The target is a putative restriction endonuclease domain-containing protein from Cyanobacteriota, or possibly one domain of it.

Target sequence: MPTTSIRLQLEPGEKITLQPLSWQRFEAILSDLGEKRSSRIAYANGILEIMAPLPEHERTKVLLADLVKILLKFQKRAWEPLGSTTFKREGMVAGIEPDDCFYIQNYQAVIGKNRLDLTQDPPPDLALETDVTSKTELEAYEALSVPELWIYADDKLTVNVLVTNKYIESQTSPTFPDIAVVDIIPQYIRRGKVVGVSQALDEFEAFIHTSWQKSPSANEPE

Starting minibinder sequence: MKITINGKDRTVVINLDGDLVKVTDKDDGEYYIPIPNDKDFDDFKIIVDENEDGYLEIDIILKE

A model of the two together, with the target as the first chain:
């Protein structure tokens, strides 16, 4: 019996969109993709998106996450990073793999876990995206109740805060309410392109330490 | 079902409800790739894989 097939190879930075796609077909495609990959998925409202990575964005992704880690360490806050873990929930008919993510308030819930079940486990407190974010991605994050989403695109940081199941752009980050992250994060990402990542991180750490006094913290041990 | 590949330099649209694959390129405009019209498109499988070089590949398999 002859089998007809169409095969296409994607270039880096290209995105596949499939619509309409049932939850069951989404799960089948996700299973066939497996876990050993660099692609990212978003599924919401019957639309599946699969993004091929773009190598020049990888350095920005790492730098953005490192800047977040510096802020958390400066504030002496515990956190667990889960990177591009697949967050999905059939009851919400949604799935997402962020560029990076952090558990901060709920960090203890995920210590030692390599796989999550969103019927039992909370979503991350903060997710990071380092490219233009599609409607499908936003809808997936909203459906999975991720409280704060940072989008770094076009040399700008947008902080999105979940309010009544919809993101509202905010000039302040609930995760870092006393730090002007919308202004300073892009400055240091751009700085990294000029002086290199390690130098930019050193400069950021020094700037934060001299510009923001350490607040008395409820999390600081006595 | 509609399958779209979007990139900086091209857009590929595959419509499985018909006998054509429409390819849209930013510079070349629209052109069409015929699909054999003797097959039943109601029964197909979509596989997306990452090859050893890190490139995504999509296979649309028309079951017979």
């Amino acid at each position: 019996m002859p089998t007809t097939s169409i095969r296409l190879q994607l270039e880096p930075g290209e995105k596949i969109t499939l619509q309409p796609l049932s939850w069951q077909r989404f799960e089948a495609i996700l299973s066939d993709l497996g876990e050993k990959r660099s692609s990212r998925i978003a599924y919401a409202n019957g639309i599946l998106e699969i993004m091929a990575p773009l190598p020049e964005h990888e350095r920005t992704k790492v730098l953005l996450a490192d800047l977040v880690k510096i802020l958390l360490k400066f504030q002496k806050r515990a956190w667990e990073p889960l990177g591009s873990t697949t967050f999905k929930r059939e009851g919400m008919v949604a799935g997402i793999e962020p560029d990076d993510c952090f558990y901060i308030q709920n960090y203890q819930a995920v210590i030692g876990k390599n796989r999550l079940d969103l019927t039992q486990d909370p979503p991350p407190d903060l997710a990071l995206e380092t490219d233009v974010t599609s409607k499908t991605e936003l809808e997936a994050y909203e459906a999975l109740s991720v409280p704060e989403l940072w989008i770094y695109a076009d040399d700008k940081l947008t902080v999105n805060v979940l309010v009544t199941n919809k993101y509202i752009e905010s000039q302040t980050s609930p995760t870092f309410p006393d730090i002007a992250v919308v202004d300073i994060i892009p400055q240091y990402i751009r700085r990294g392109k000029v002086v290199g990542v390690s130098q930019a991180l050193d400069e950021f750490e020094a700037f934060i330490h001299t510009s923001w006094q350490k607040s008395p913290s409820a999390n600081e041990p006595e | 079902m509609k399958i779209t590949i979007n990139g900086k330099d091209r857009t590929v649209v595959i419509n499985l409800d018909g006998d054509l694959v429409k390819v849209t390129d930013k510079d070349d405009g629209e052109y069409y790739i015929p699909i054999p019209n003797d097959k039943d498109f109601d029964d197909f499988k979509i596989i997306v894989d990452e090859n050893e070089d890190g490139y995504l590949e999509i296979d649309i398999i028309l079951k017979e």

Binding has not been measured; all structures and outcomes described here are computed predictions.

Changing binder leucine 56 to glutamine gives a mutant that comes out behind the starting design in the prediction. From the binder's sixth strand, Leu56 packs against target Leu10, Ser39, Ile50 and Ala52. Glutamine keeps the backbone hydrogen bond and packing with Leu10 and adds a hydrogen bond to target Ser38, but loses the other contacts. This largely nonpolar patch probably suits a hydrocarbon side chain better than an amide.

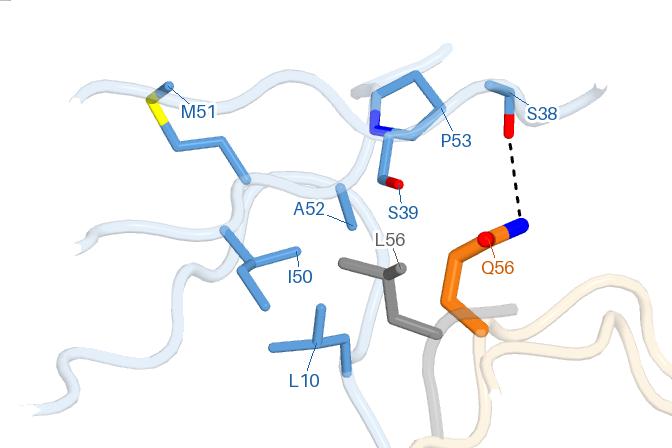
Leucine 56 to glutamine near target Leu10, Ser38, Ile50 and Ala52, with the old side chain gray, the new one orange and target residues blue. Dashes in these pictures mark polar contacts in a single prediction; a bond that most other predictions lack is treated as absent in the text.

With arginine 10 to proline, the prediction falls far behind the parent, the best design so far. The binder's loop residue Arg10 hydrogen-bonds to the backbone of target Gln9 and forms a salt bridge with target Glu14, and proline can do neither. The binder shifts, and its first strand loses backbone pairing with target Thr17 and Gln19, suggesting that the arginine helps hold the strands in register.

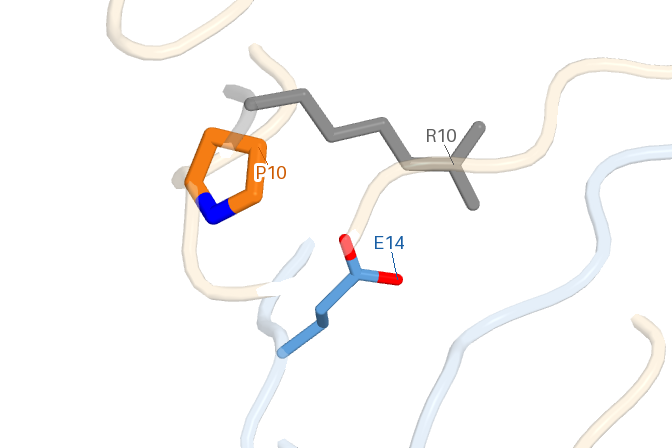
Arginine 10 to proline beside target Glu14, with the old binder superimposed on the new pose.

Glutamate 50 to glutamine, together with glutamate 64 to tyrosine, comes out about level with the parent. Binder Glu50 packs against target Arg37 and hydrogen-bonds to Ser38, whereas glutamine only grazes Ser38. At the binder's C-terminus, Tyr64 gains packing along target Pro2 to Thr4 and a hydrogen bond to Thr4. The loss and gain may cancel, and neither substitution is kept.

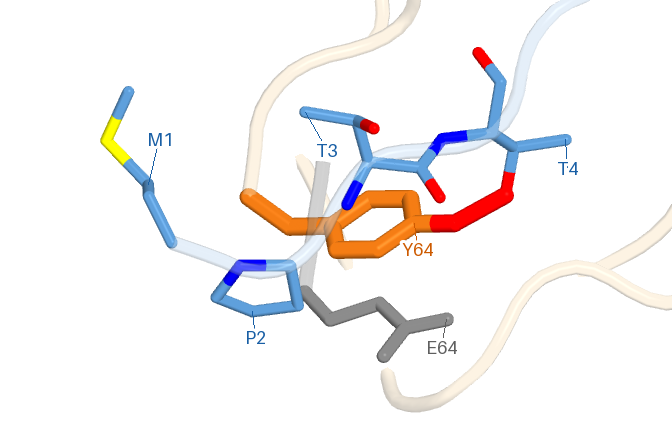
Glutamate 64 to tyrosine alongside target Pro2, Thr3 and Thr4.

The mutant combining threonine 4 to lysine and glutamate 30 to asparagine comes out ahead in the prediction and becomes the parent. In the binder's first strand, Lys4 retains the backbone hydrogen bond to target Thr17 and also packs against it, while nearby Lys2 gains packing with target Gln19. Binder position 30, in the fourth strand, has no stable target contact either way. The longer side chain at position 4 plausibly reinforces the strand pairing, but the two effects cannot be separated.

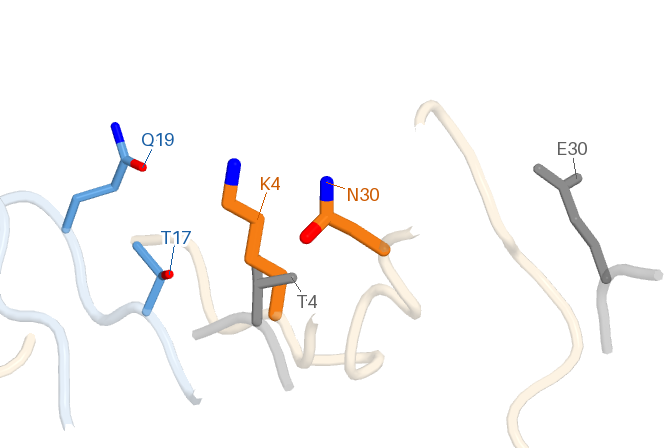
Threonine 4 to lysine and glutamate 30 to asparagine, with target Thr17 and Gln19.

Arginine 10 to lysine leaves the design behind in the prediction. In this parent, binder Arg10 forms salt bridges with target Glu11 and Glu14 and still bonds to the Gln9 backbone. Lysine keeps the charge but makes no lasting contact, so the site probably needs the reach and multiple hydrogen-bond donors of arginine.

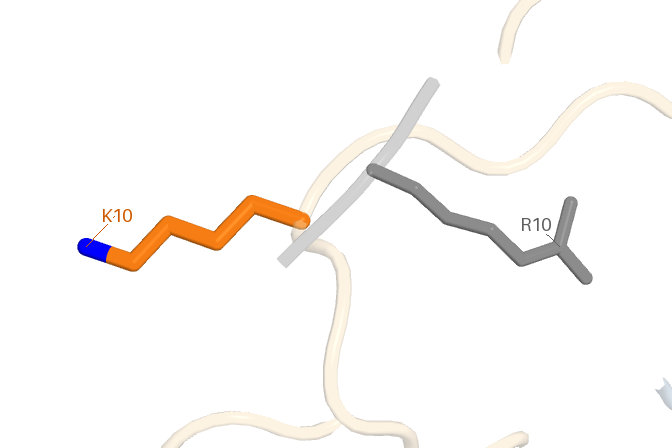
Arginine 10 to lysine, with the old binder superimposed on the new pose and no target residue near enough to draw.

Paired substitutions of isoleucine 46 to glutamine and tyrosine 55 to phenylalanine come out far behind in the prediction. In the parent, Ile46 on the binder's fifth strand touches Ile29 in a target helix, and Tyr55 on the sixth lies against target Gln9, Glu11 and Pro12. The mutant cannot be placed reliably on the target. A polar amide at a hydrophobic contact is a plausible cause, though the missing tyrosine hydroxyl may also matter.

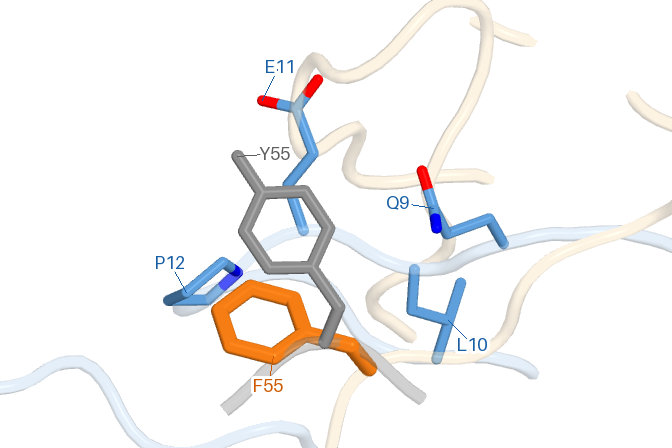
Tyrosine 55 to phenylalanine near target Gln9, Glu11 and Pro12, with the mutant superimposed on the parent's pose.

For asparagine 15 to glutamate, the predicted result is far behind the parent. Asn15, in the binder's second strand, makes a backbone hydrogen bond with target Arg7, while Glu15 holds no steady contact despite its complementary charge. Glutamate has the same backbone groups, so the contacts do not explain why the bond is lost.

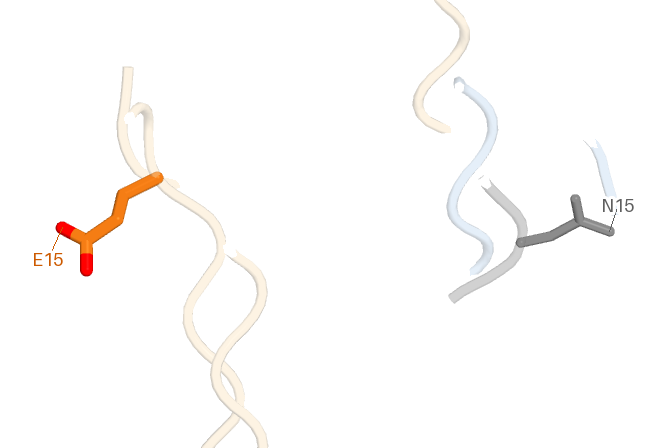
Asparagine 15 to glutamate, with the old binder superimposed on the new pose and no target residue within drawing range.

Leucine 16 to threonine with phenylalanine 41 to leucine puts the design far behind in the prediction. Binder Leu16, also in the second strand, packs against target Ile6, and the binder's loop residue Phe41 covers target Leu18, Gln19 and Leu21. No dependable pose emerges for the mutant. Both replacements offer less hydrophobic surface, and either could be responsible.

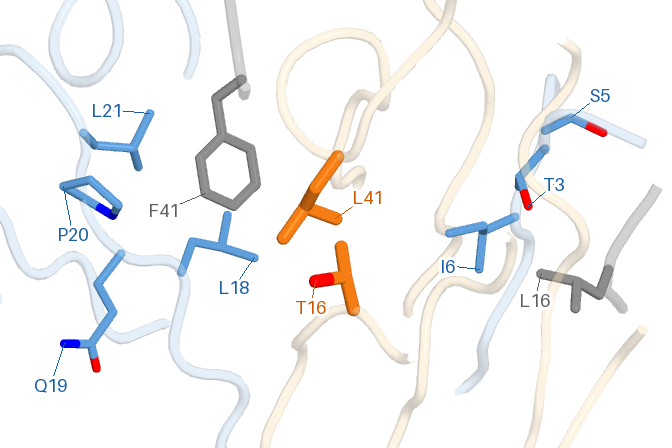
Leucine 16 to threonine and phenylalanine 41 to leucine near target Ile6, Leu18, Gln19 and Leu21, with the mutant superimposed on the parent's pose.

When arginine 10 to valine accompanies aspartate 59 to glutamate, the mutant comes out far behind in the prediction. Binder Glu59 preserves the sixth-strand salt bridge to target Arg7 and also reaches target Ser5. Binder Val10, however, gives up the salt bridges to target Glu11 and Glu14 and pairs with target Lys15 and Thr17 in a displaced pose. Given the other results at position 10, losing arginine is the likelier cause.

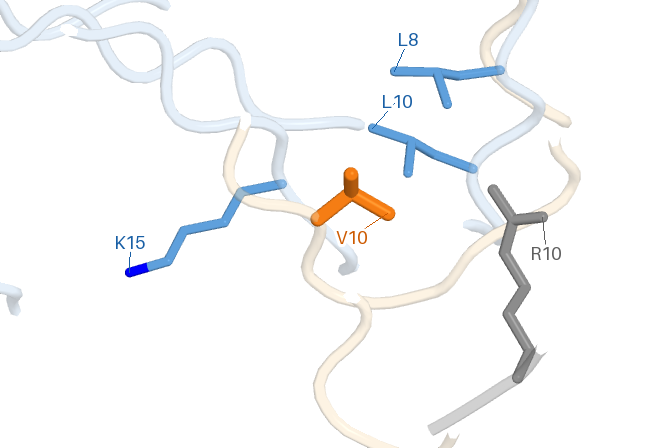
Arginine 10 to valine near target Leu8, Leu10 and Lys15, with the old binder superimposed on the new pose.

On its own, leucine 16 to lysine comes out far behind in the prediction. Binder position 16 leaves target Ile6 and merely brushes Gln19. The register changes, with binder Val12 and Ile14 now pairing with target Thr17 and Gln19. A charged side chain is probably poorly tolerated against Ile6.

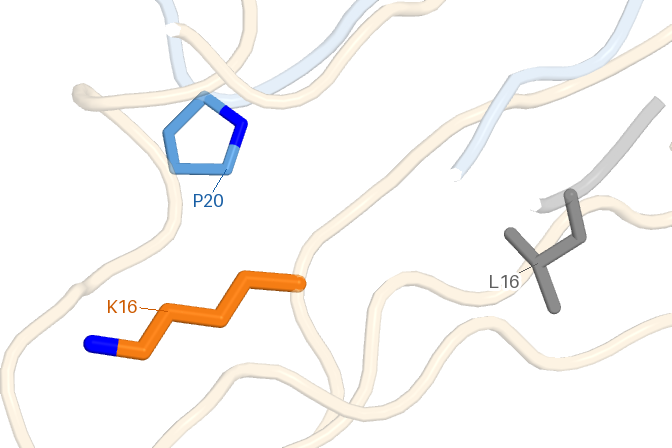
Leucine 16 to lysine near target Pro20, with the old binder superimposed on the new pose.

The prediction places asparagine 6 to lysine far behind the parent. Asn6, in the binder's first strand, packs against target Lys15 and bonds to its backbone. Binder Lys6 loses both interactions as the pose moves, ending up only loosely beside target Glu11 and Glu14. Repulsion between the two lysines may disfavor the original alignment.

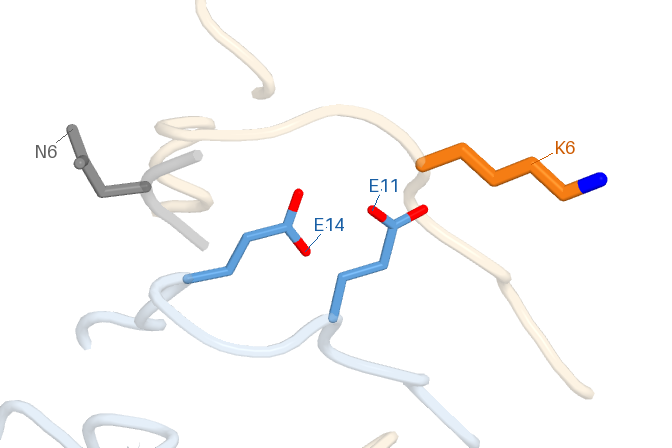
Asparagine 6 to lysine near target Glu11 and Glu14, with the old binder superimposed on the new pose.

Phenylalanine 41 to aspartate comes out behind in the prediction. The binder's aromatic ring rests on target Leu18, Gln19 and Leu21, but aspartate finds no stable partner. Binder Ile46 picks up contact with Leu18, apparently without making up the loss. A small, charged side chain seems ill suited to this mostly hydrophobic surface.

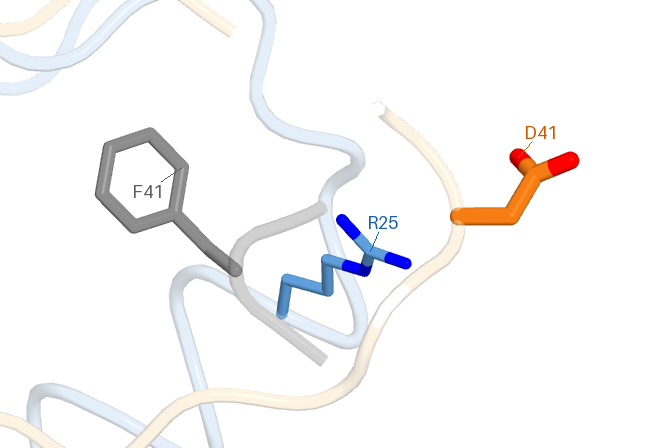
Phenylalanine 41 to aspartate near target Arg25, with the old binder superimposed on the new pose.

Combining leucine 16 to methionine with aspartate 59 to leucine sends the design far behind in the prediction. Binder Met16 loses target Ile6 as the pose shifts, and binder Leu59 touches target Arg7 without a salt bridge. Neither substitution is isolated, but if methionine contributes, position 16 depends on leucine's shape as well as its hydrophobicity.

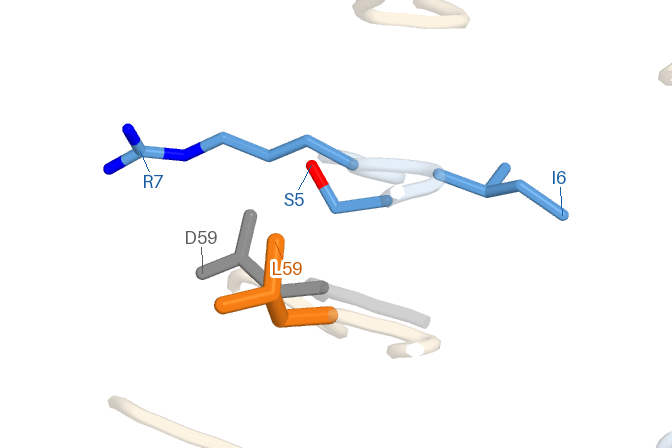
Aspartate 59 to leucine beside target Ser5, Ile6 and Arg7.

A mutant carrying proline 34 to leucine comes out far behind in the prediction. Pro34, in a binder loop, only skims target Ile6, and leucine makes no consistent contact. So small a change in contacts does not account for the result; proline may instead fix the shape of the loop.

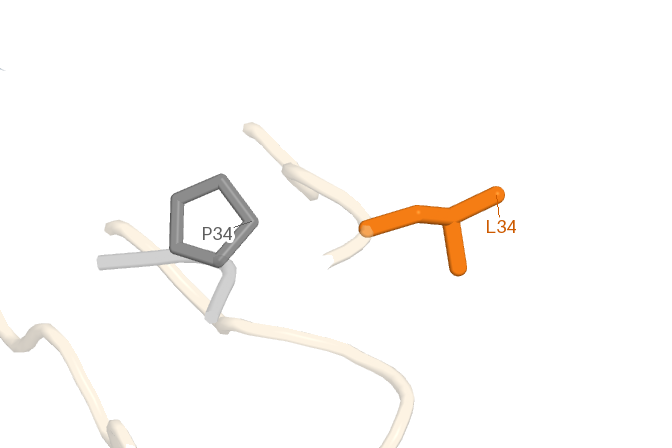
Proline 34 to leucine, with the old binder superimposed on the new pose and no target residue close enough to show.

Glutamate 57 to aspartate comes out ahead in the prediction and is carried forward. On the binder's sixth strand, Glu57 packs against target Gln9 and hydrogen-bonds to it, and Asp57 keeps only the hydrogen bond. No new contact explains the gain, although the shorter side chain may form that bond with less loss of flexibility.

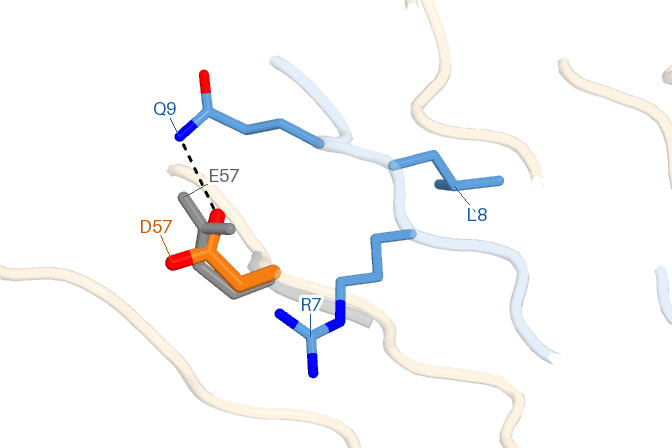
Glutamate 57 to aspartate beside target Arg7, Leu8 and Gln9.

The best design overall carries threonine 4 to lysine, glutamate 30 to asparagine and glutamate 57 to aspartate. It comes out far ahead of the starting design in the prediction, with a confidently modelled interface.

Final sequence: MKIKINGKDRTVVINLDGDLVKVTDKDDGNYYIPIPNDKDFDDFKIIVDENEDGYLDIDIILKE

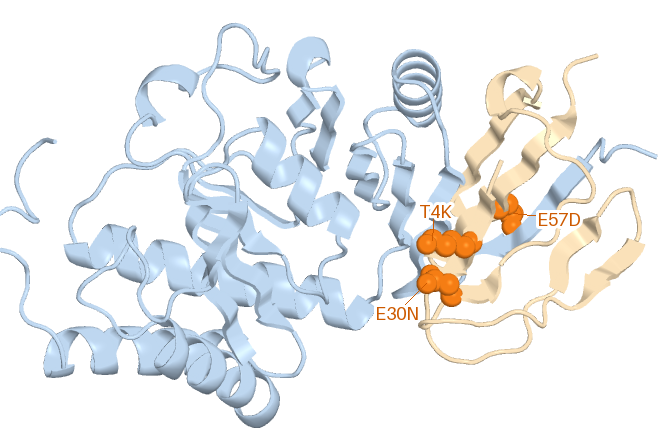
The final complex, with the target pale blue, the binder pale orange and side chains that differ from the start as orange spheres.

The predictions favor a binder that pairs backbone to backbone with two target segments: its first strand with Lys15 to Gln19, and its sixth and second strands with the stretch from Thr4 to Leu10. Hydrophobic binder side chains fill in around this pairing, notably Leu16 against target Ile6, Phe41 over target Leu18 and Leu21, and Leu56 by target Leu10 and Ala52. Binder Ile46 and Tyr55, changed only together, are best retained.

Among polar binder positions, the predictions favor Arg10 facing target Glu11 and Glu14, and the short Asp57 at target Gln9. Lys4 against target Thr17 is supported only alongside Asn30, and the salt bridge from binder Asp59 to target Arg7 is never tested alone. The predictions argue against polar or charged groups on the hydrophobic patches, lysine opposite target Lys15, and replacing binder Arg10, Asn15 or Pro34.